# Changes to a nanobody directed at SsgA

The target was the sporulation and cell division protein SsgA from *Nocardiopsis*.

Target sequence: MSAATITHHTQWMSSDDDQTVHDLQLAYDPAHPYAIEARFVLDSSDPDAVLVWEVDRGVLDQGVASWAGDGDVRVRVWTPLPTLVLVELLDGITGRWGRFLARRTELEAFLAETYRLVPSGTEHVDVDATVAALLTGGEL

Starting nanobody, numbered sequentially: QVQLVESGGGLVQVGGSLRLSCVVSGSRSNNYVMGWYRQAPGKRREMVADIYPSGSTKYAGSVKGRFTISRDNAKKTSYLQMNNVKPEDTGVYYCRLLSLHDYWGQGTQVTVSS

Computed backbone of the complex, before any changes:
């Protein structure tokens, strides 16, 4: 299996401090179908110069619609301007939250791409069993 | 709550070697950049080496080929192996941890004697 990783380049703005704009890649690998990687790009000339947070796809999807969270990630529509989404990531070093504003439509578009590749509810499905079902019953 | 404790500094002769250690306590994660910086008297603090969670490293030009940064994630420890030291390597060496926030150790003195 060699399904392509989906990546989007985006920018998130810190809501806590000096309005720092962070360059990010959002990445989705079908081999890890529940997870989205938020990769903070520290040096654009070095692909290894990243810090990565794993965000549950379901949490992000619910969060861009209204509100969702787990122990390490909180996502909600930002009330002052609902075209933005507030993403909070737990800094596992200190237990402090980093707070970031992202464009809602960008997150929605990225999620839509991930769901075209691995539809909601099929993350556990055996690829061979899925292919067999398509061949005998038509479309899923 | 995060504490960075440097050790291994001291007096070393020109051409000698010294190994610095930085232990991170209070952390639940290895998701950070670990770095070593130094400050000579009357000079600005400068980067010496960084090591990313991936294991990828970067060095200042003045130390490349002589110094090696490494990390042991199980021990939450970063190491700076300093070989073939020169008088210009004298200074206070600081451990740096970068995550969503920036953290510094107290520093450890390295003095290179001729």

All structures and shifts in binding described here were computed, and none was checked by experiment.

## P53->I/S54->P/S99->A/L100->Y

Binder P53 rested on target L51, S54 grazed D48, S99 hydrogen-bonded to D91, and L100 lay among F40, W53, L89, D91 and F100. Changing all four was predicted to destabilize the complex. Y100 kept only W53 of that group, adding L51, and A99 lost the hydrogen bond. The mostly nonpolar pocket may suit a hydroxyl poorly.

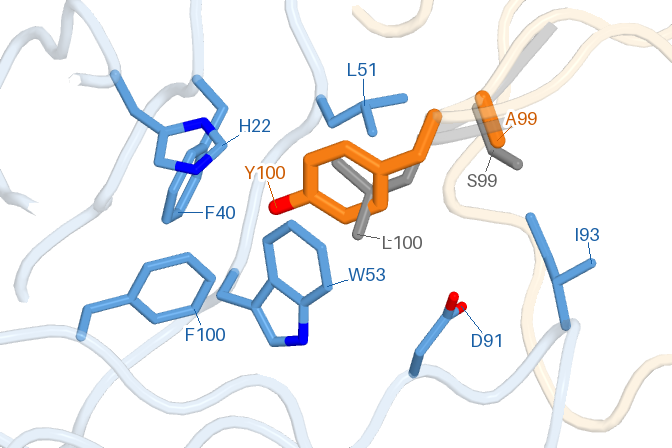
L100->Y/S99->A near target L51, W53 and D91, with the old binder overlaid on the new pose (old side chains gray, new orange, target blue). These views use one predicted model apiece and draw its polar contacts as dashes; the description keeps to bonds found in a majority of the models.

## S54->N/L100->F

This design changed binder S54, beside target D48, and the pocket residue L100. It was predicted to destabilize the complex. N54 bonded to D48 and F100 additionally reached G98, but binder contacts from S29, V33 and H101 were lost, perhaps outweighing those gains.

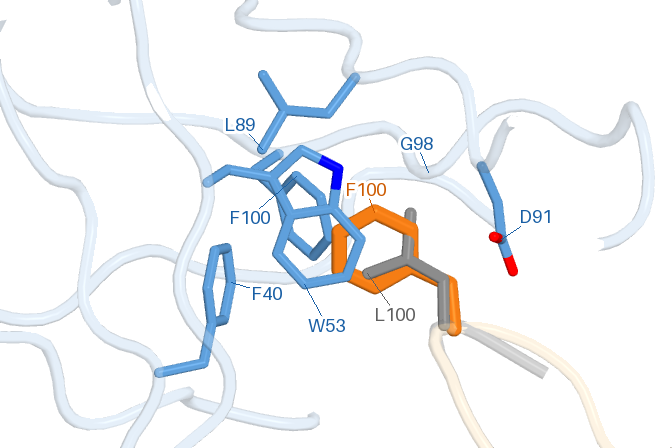
L100->F among target F40, W53, L89 and F100.

## N31->T/S54->P

Binder N31 hydrogen-bonded to the backbone of target V52, while S54 hardly met the target. The prediction was a less stable complex. P54 packed on D48, but T31 only brushed the V52 strand, probably being too short to keep the bond.

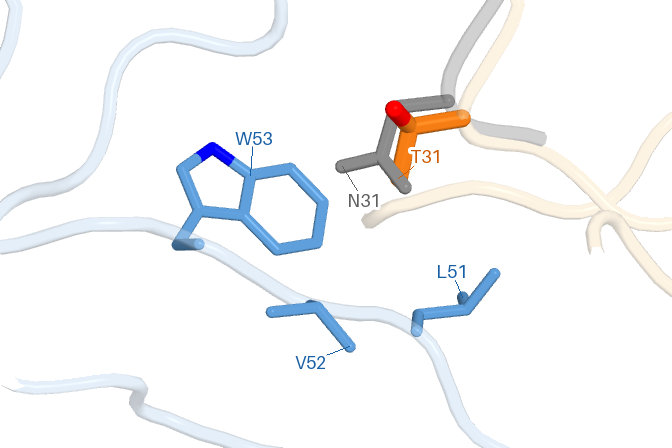
N31->T beside target L51, V52 and W53.

## P53->S/S56->G/L100->F/H101->F

Binder P53 and S56 touched target L51 and D48, L100 occupied the pocket, and H101 bonded to D91. Their replacement was predicted to destabilize the complex greatly. No reliable pose emerged, so the cause could not be traced.

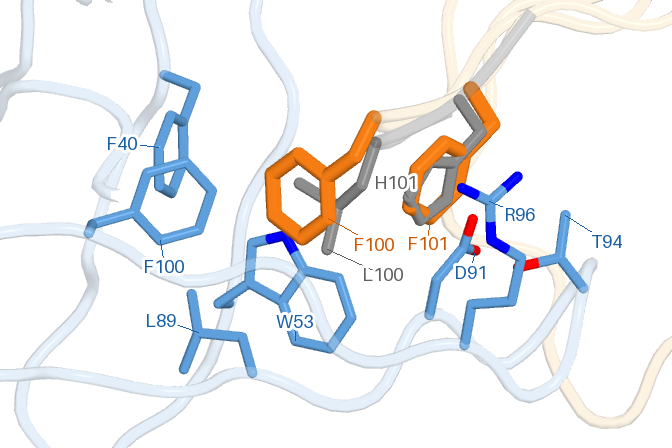
L100->F/H101->F with target W53, D91 and R96.

## V33->A/Y52->W

Binder V33 packed against target L51, and Y52 against L42 and A49. A large destabilization was predicted. W52 kept both partners, whereas A33 scarcely reached L51, suggesting lost hydrophobic packing, although the bulkier ring may have contributed.

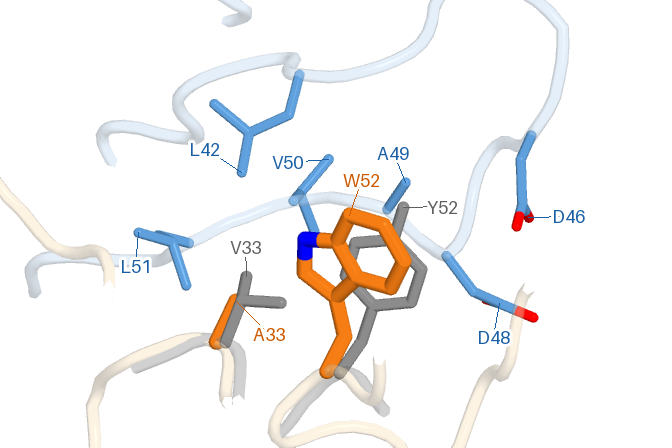
V33->A/Y52->W near target L42, A49 and L51.

## N31->L/Y103->E

Here the binder's link to the target V52 backbone, N31, was changed along with Y103, which lay on T94. The pair was predicted to destabilize the complex severely. E103 formed a salt bridge with target R96, but this apparently could not offset the loss of hydrogen bonds from N31 and H101.

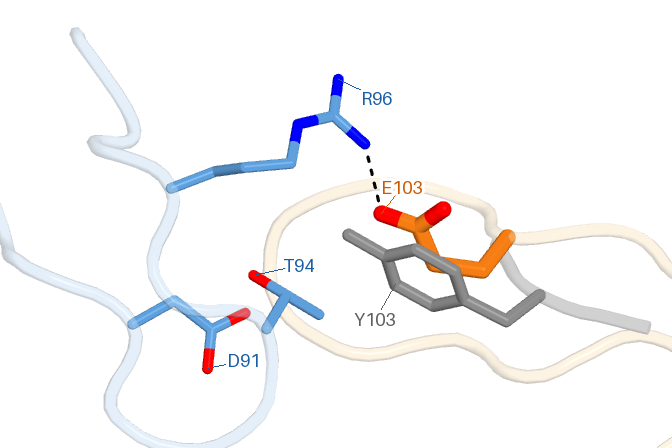
Y103->E near target D91, T94 and R96.

## G26->T/Y103->N

Binder G26 skimmed target I93, and Y103 covered T94. These changes were predicted to stabilize the complex, and the design became the baseline. Neither new residue made much contact. The benefit may have been indirect, since binder S56 now bonded to D46, S99 packed on I93, and the L100 backbone bonded to D91.

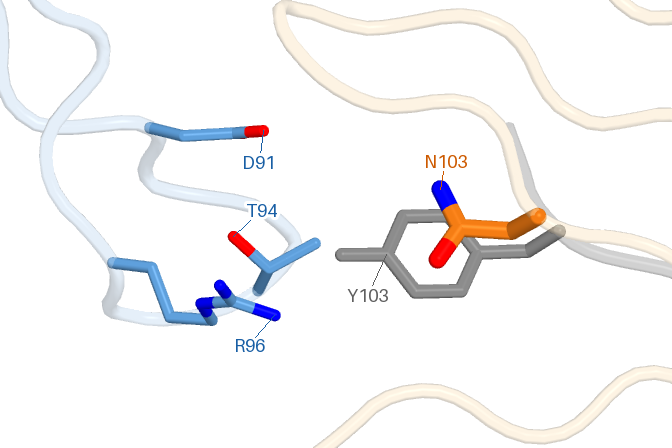
Y103->N near target D91, T94 and R96.

## S56->H/L98->F/L100->F/H101->W

Binder S56 bonded to target D46, L98 touched L42, L100 sat in the pocket, and H101 bonded to D91 and T94. Introducing four larger rings was predicted to stabilize the complex, and all were carried forward. H56 kept the D46 bond and packed on D48, F98 stayed on L42, F100 reached G98, and W101 covered D91, R96 and G98. Broader packing plausibly helped, though no single change could be credited, and L100->F had also appeared in two less stable designs.

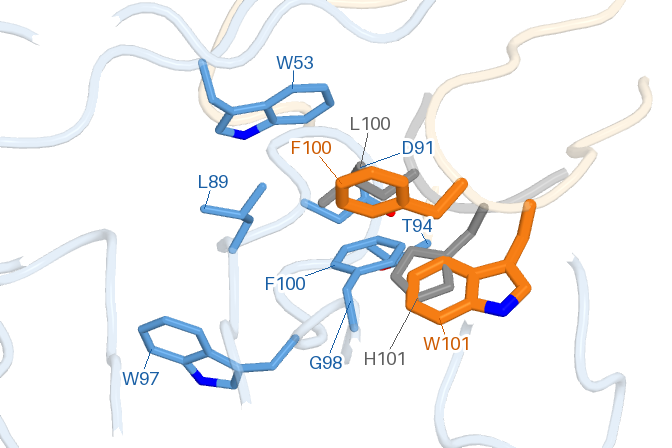
L100->F/H101->W with target W53, L89, D91 and G98.

## R28->Y/V33->Q/Y52->N/P53->S

Binder R28 made a backbone hydrogen bond with target G92, while V33, Y52 and P53 covered L42, A49 and L51. The design was predicted to destabilize the complex substantially. Its pose was uncertain, but polar side chains would be expected to match that hydrophobic patch poorly.

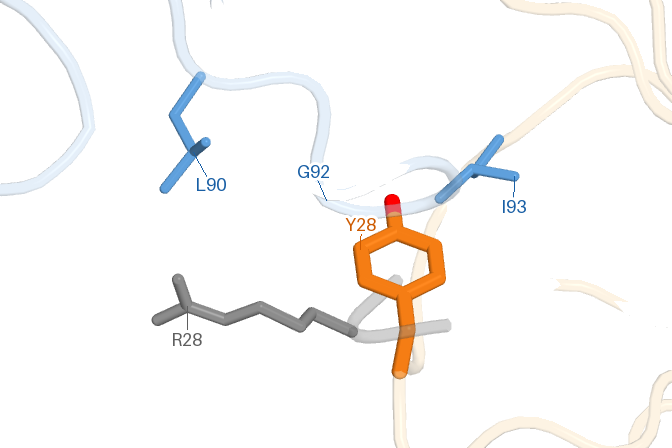
R28->Y near target L90, G92 and I93.

## N31->R/P53->I/F98->Y/F100->D

These binder positions contacted target V52, L51, L42 and the pocket, respectively. The predicted complex was far less stable, and the binder could not be placed reliably. Burying aspartate in a nonpolar pocket beside target D91 was one plausible cost.

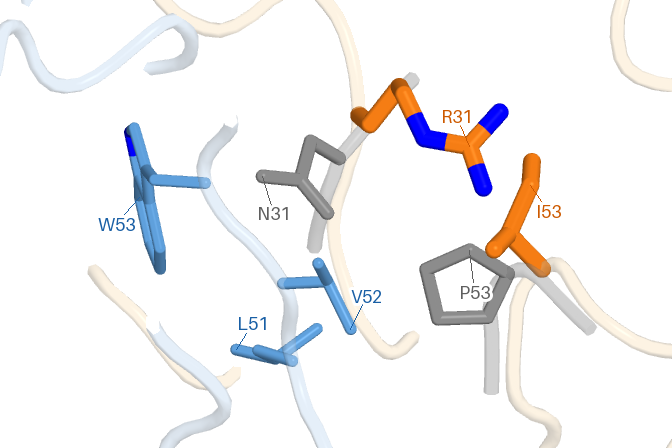
N31->R/P53->I near target L51, V52 and W53, with the variant overlaid on the baseline pose.

## S27->K/Y52->R

Binder S27 lightly touched target G92 and I93, and Y52 lay on L42 and A49. The changes were predicted to destabilize the complex strongly. The pose shifted, with R52 forming a salt bridge to target E37 and the binder losing its V52 bond and L51 packing. The new charge may have drawn it off the hydrophobic patch.

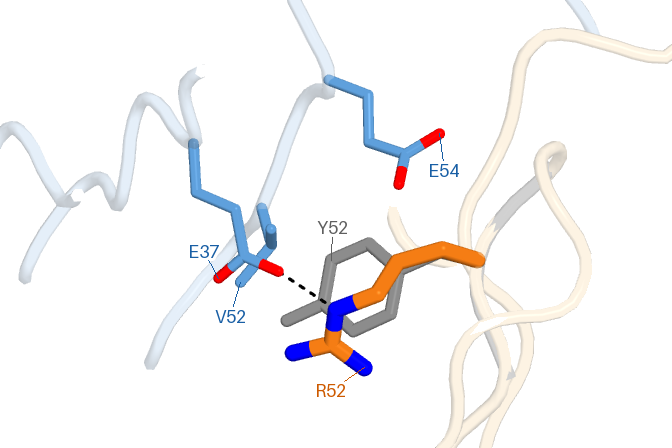
Y52->R near target E37, V52 and E54, with the old binder overlaid on the new pose.

## Y32->H/Y52->D/H56->S/K58->R

Binder Y32 packed on target I93 and Y52 on L42 and A49, while H56 and K58 engaged the acidic loop carrying D43 and D46. A major destabilization was predicted, without a dependable pose. D52 may have both removed packing and repelled the nearby aspartates.

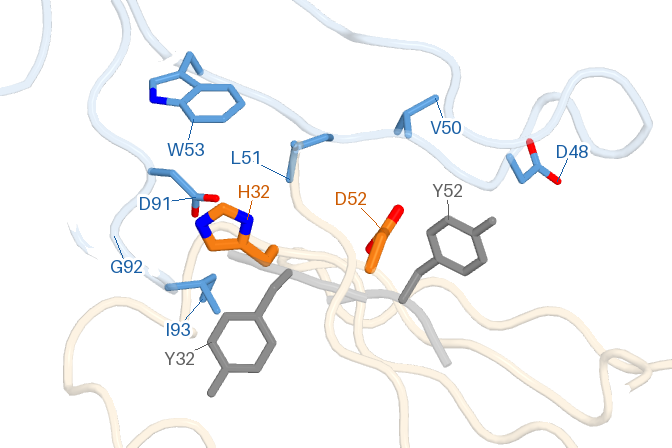
Y32->H/Y52->D with target D48, V50, L51 and I93.

## Y52->F/N103->Y

Binder Y52 contacted target L42 and A49, whereas N103 only grazed I93 and T94. This design was predicted to stabilize the complex and replaced the baseline. F52 extended its packing to V50, consistent with a nonpolar site. The restored Y103 packed on I93 and T94 and bonded to T94, suggesting that its earlier removal had not itself been the source of improvement.

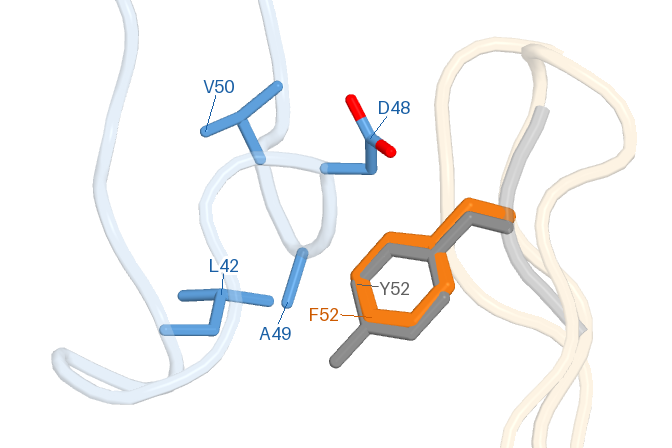
Y52->F among target L42, A49 and V50.

## S29->G/N31->L

Binder S29 and N31 bonded to the backbone of target G92 and V52, respectively. Replacing them was predicted to destabilize the complex markedly. Both bonds disappeared, as did the backbone bonds of binder R28. Leucine has no hydrogen-bonding side chain, and glycine may have loosened CDR1.

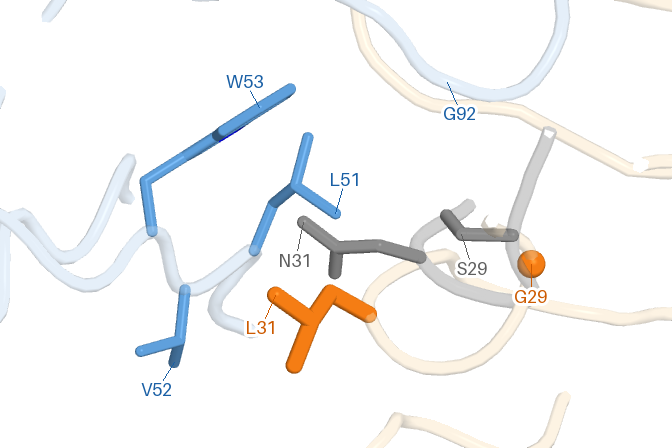
S29->G/N31->L near target V52 and G92.

## Y32->F/L97->I

Binder Y32 and L97 both packed on target I93, with Y32 also touching G92. Predicted stability was essentially unchanged, and the baseline was retained. Both replacements still met I93, suggesting that similar hydrophobic groups sufficed there.

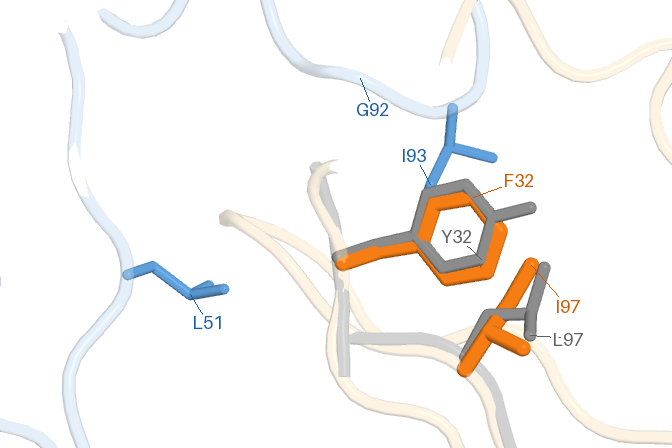
Y32->F/L97->I near target L51, G92 and I93.

## R28->D/F100->W

Binder R28 made backbone bonds with target G92 and I93, and F100 filled the pocket. The changes were predicted to destabilize the complex. W100 kept the same partners, but D28 lost the bonds and only brushed G92. The loosened hold on this loop was the likelier cause, although crowding by tryptophan could not be excluded.

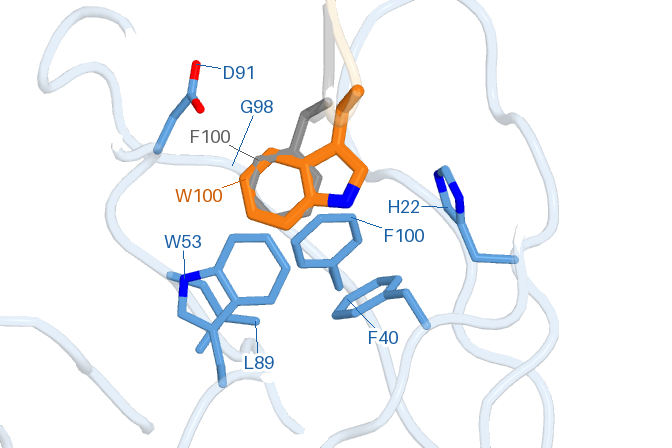
F100->W among target F40, W53, L89 and F100.

## The resulting design

The best design carried G26->T/Y52->F/S56->H/L98->F/L100->F/H101->W. Its modelled interface was confident, and its complex was predicted to be far more stable than the starting one.

Final sequence: QVQLVESGGGLVQVGGSLRLSCVVSTSRSNNYVMGWYRQAPGKRREMVADIFPSGHTKYAGSVKGRFTISRDNAKKTSYLQMNNVKPEDTGVYYCRLFSFWDYWGQGTQVTVSS

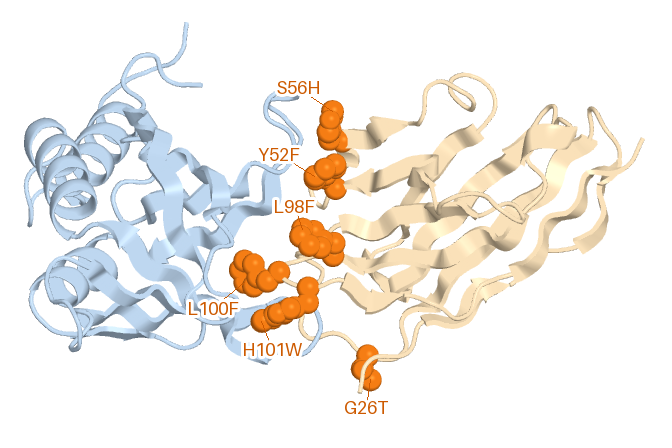
The final complex, with the target pale blue, the binder pale orange and changed side chains as orange spheres.

## What the predictions favored

Because changes were always combined, preferences at single positions remained inferences. The predictions favored hydrophobic coverage of two target surfaces. The pocket around F40, W53 and L89 accommodated leucine or phenylalanine at binder position 100, with W101 packed alongside in the best design. The patch of L42, A49, V50 and L51 was best covered by binder V33, F52, P53 and F98.

Polar contacts framed this packing. Binder N31 bonded to the target V52 backbone, the backbone of R28 and S29 held the G92 loop, and H56 and K58 met the acidic loop around D46. Target I93 accepted similar hydrophobic groups at binder positions 32 and 97, while Y103 covered T94.

The predictions disfavored designs that replaced binder N31 or P53, altered R28 or S29, shrank V33, or put charge at position 52 or 100. New salt bridges did not rescue designs that lost the V52 backbone bond.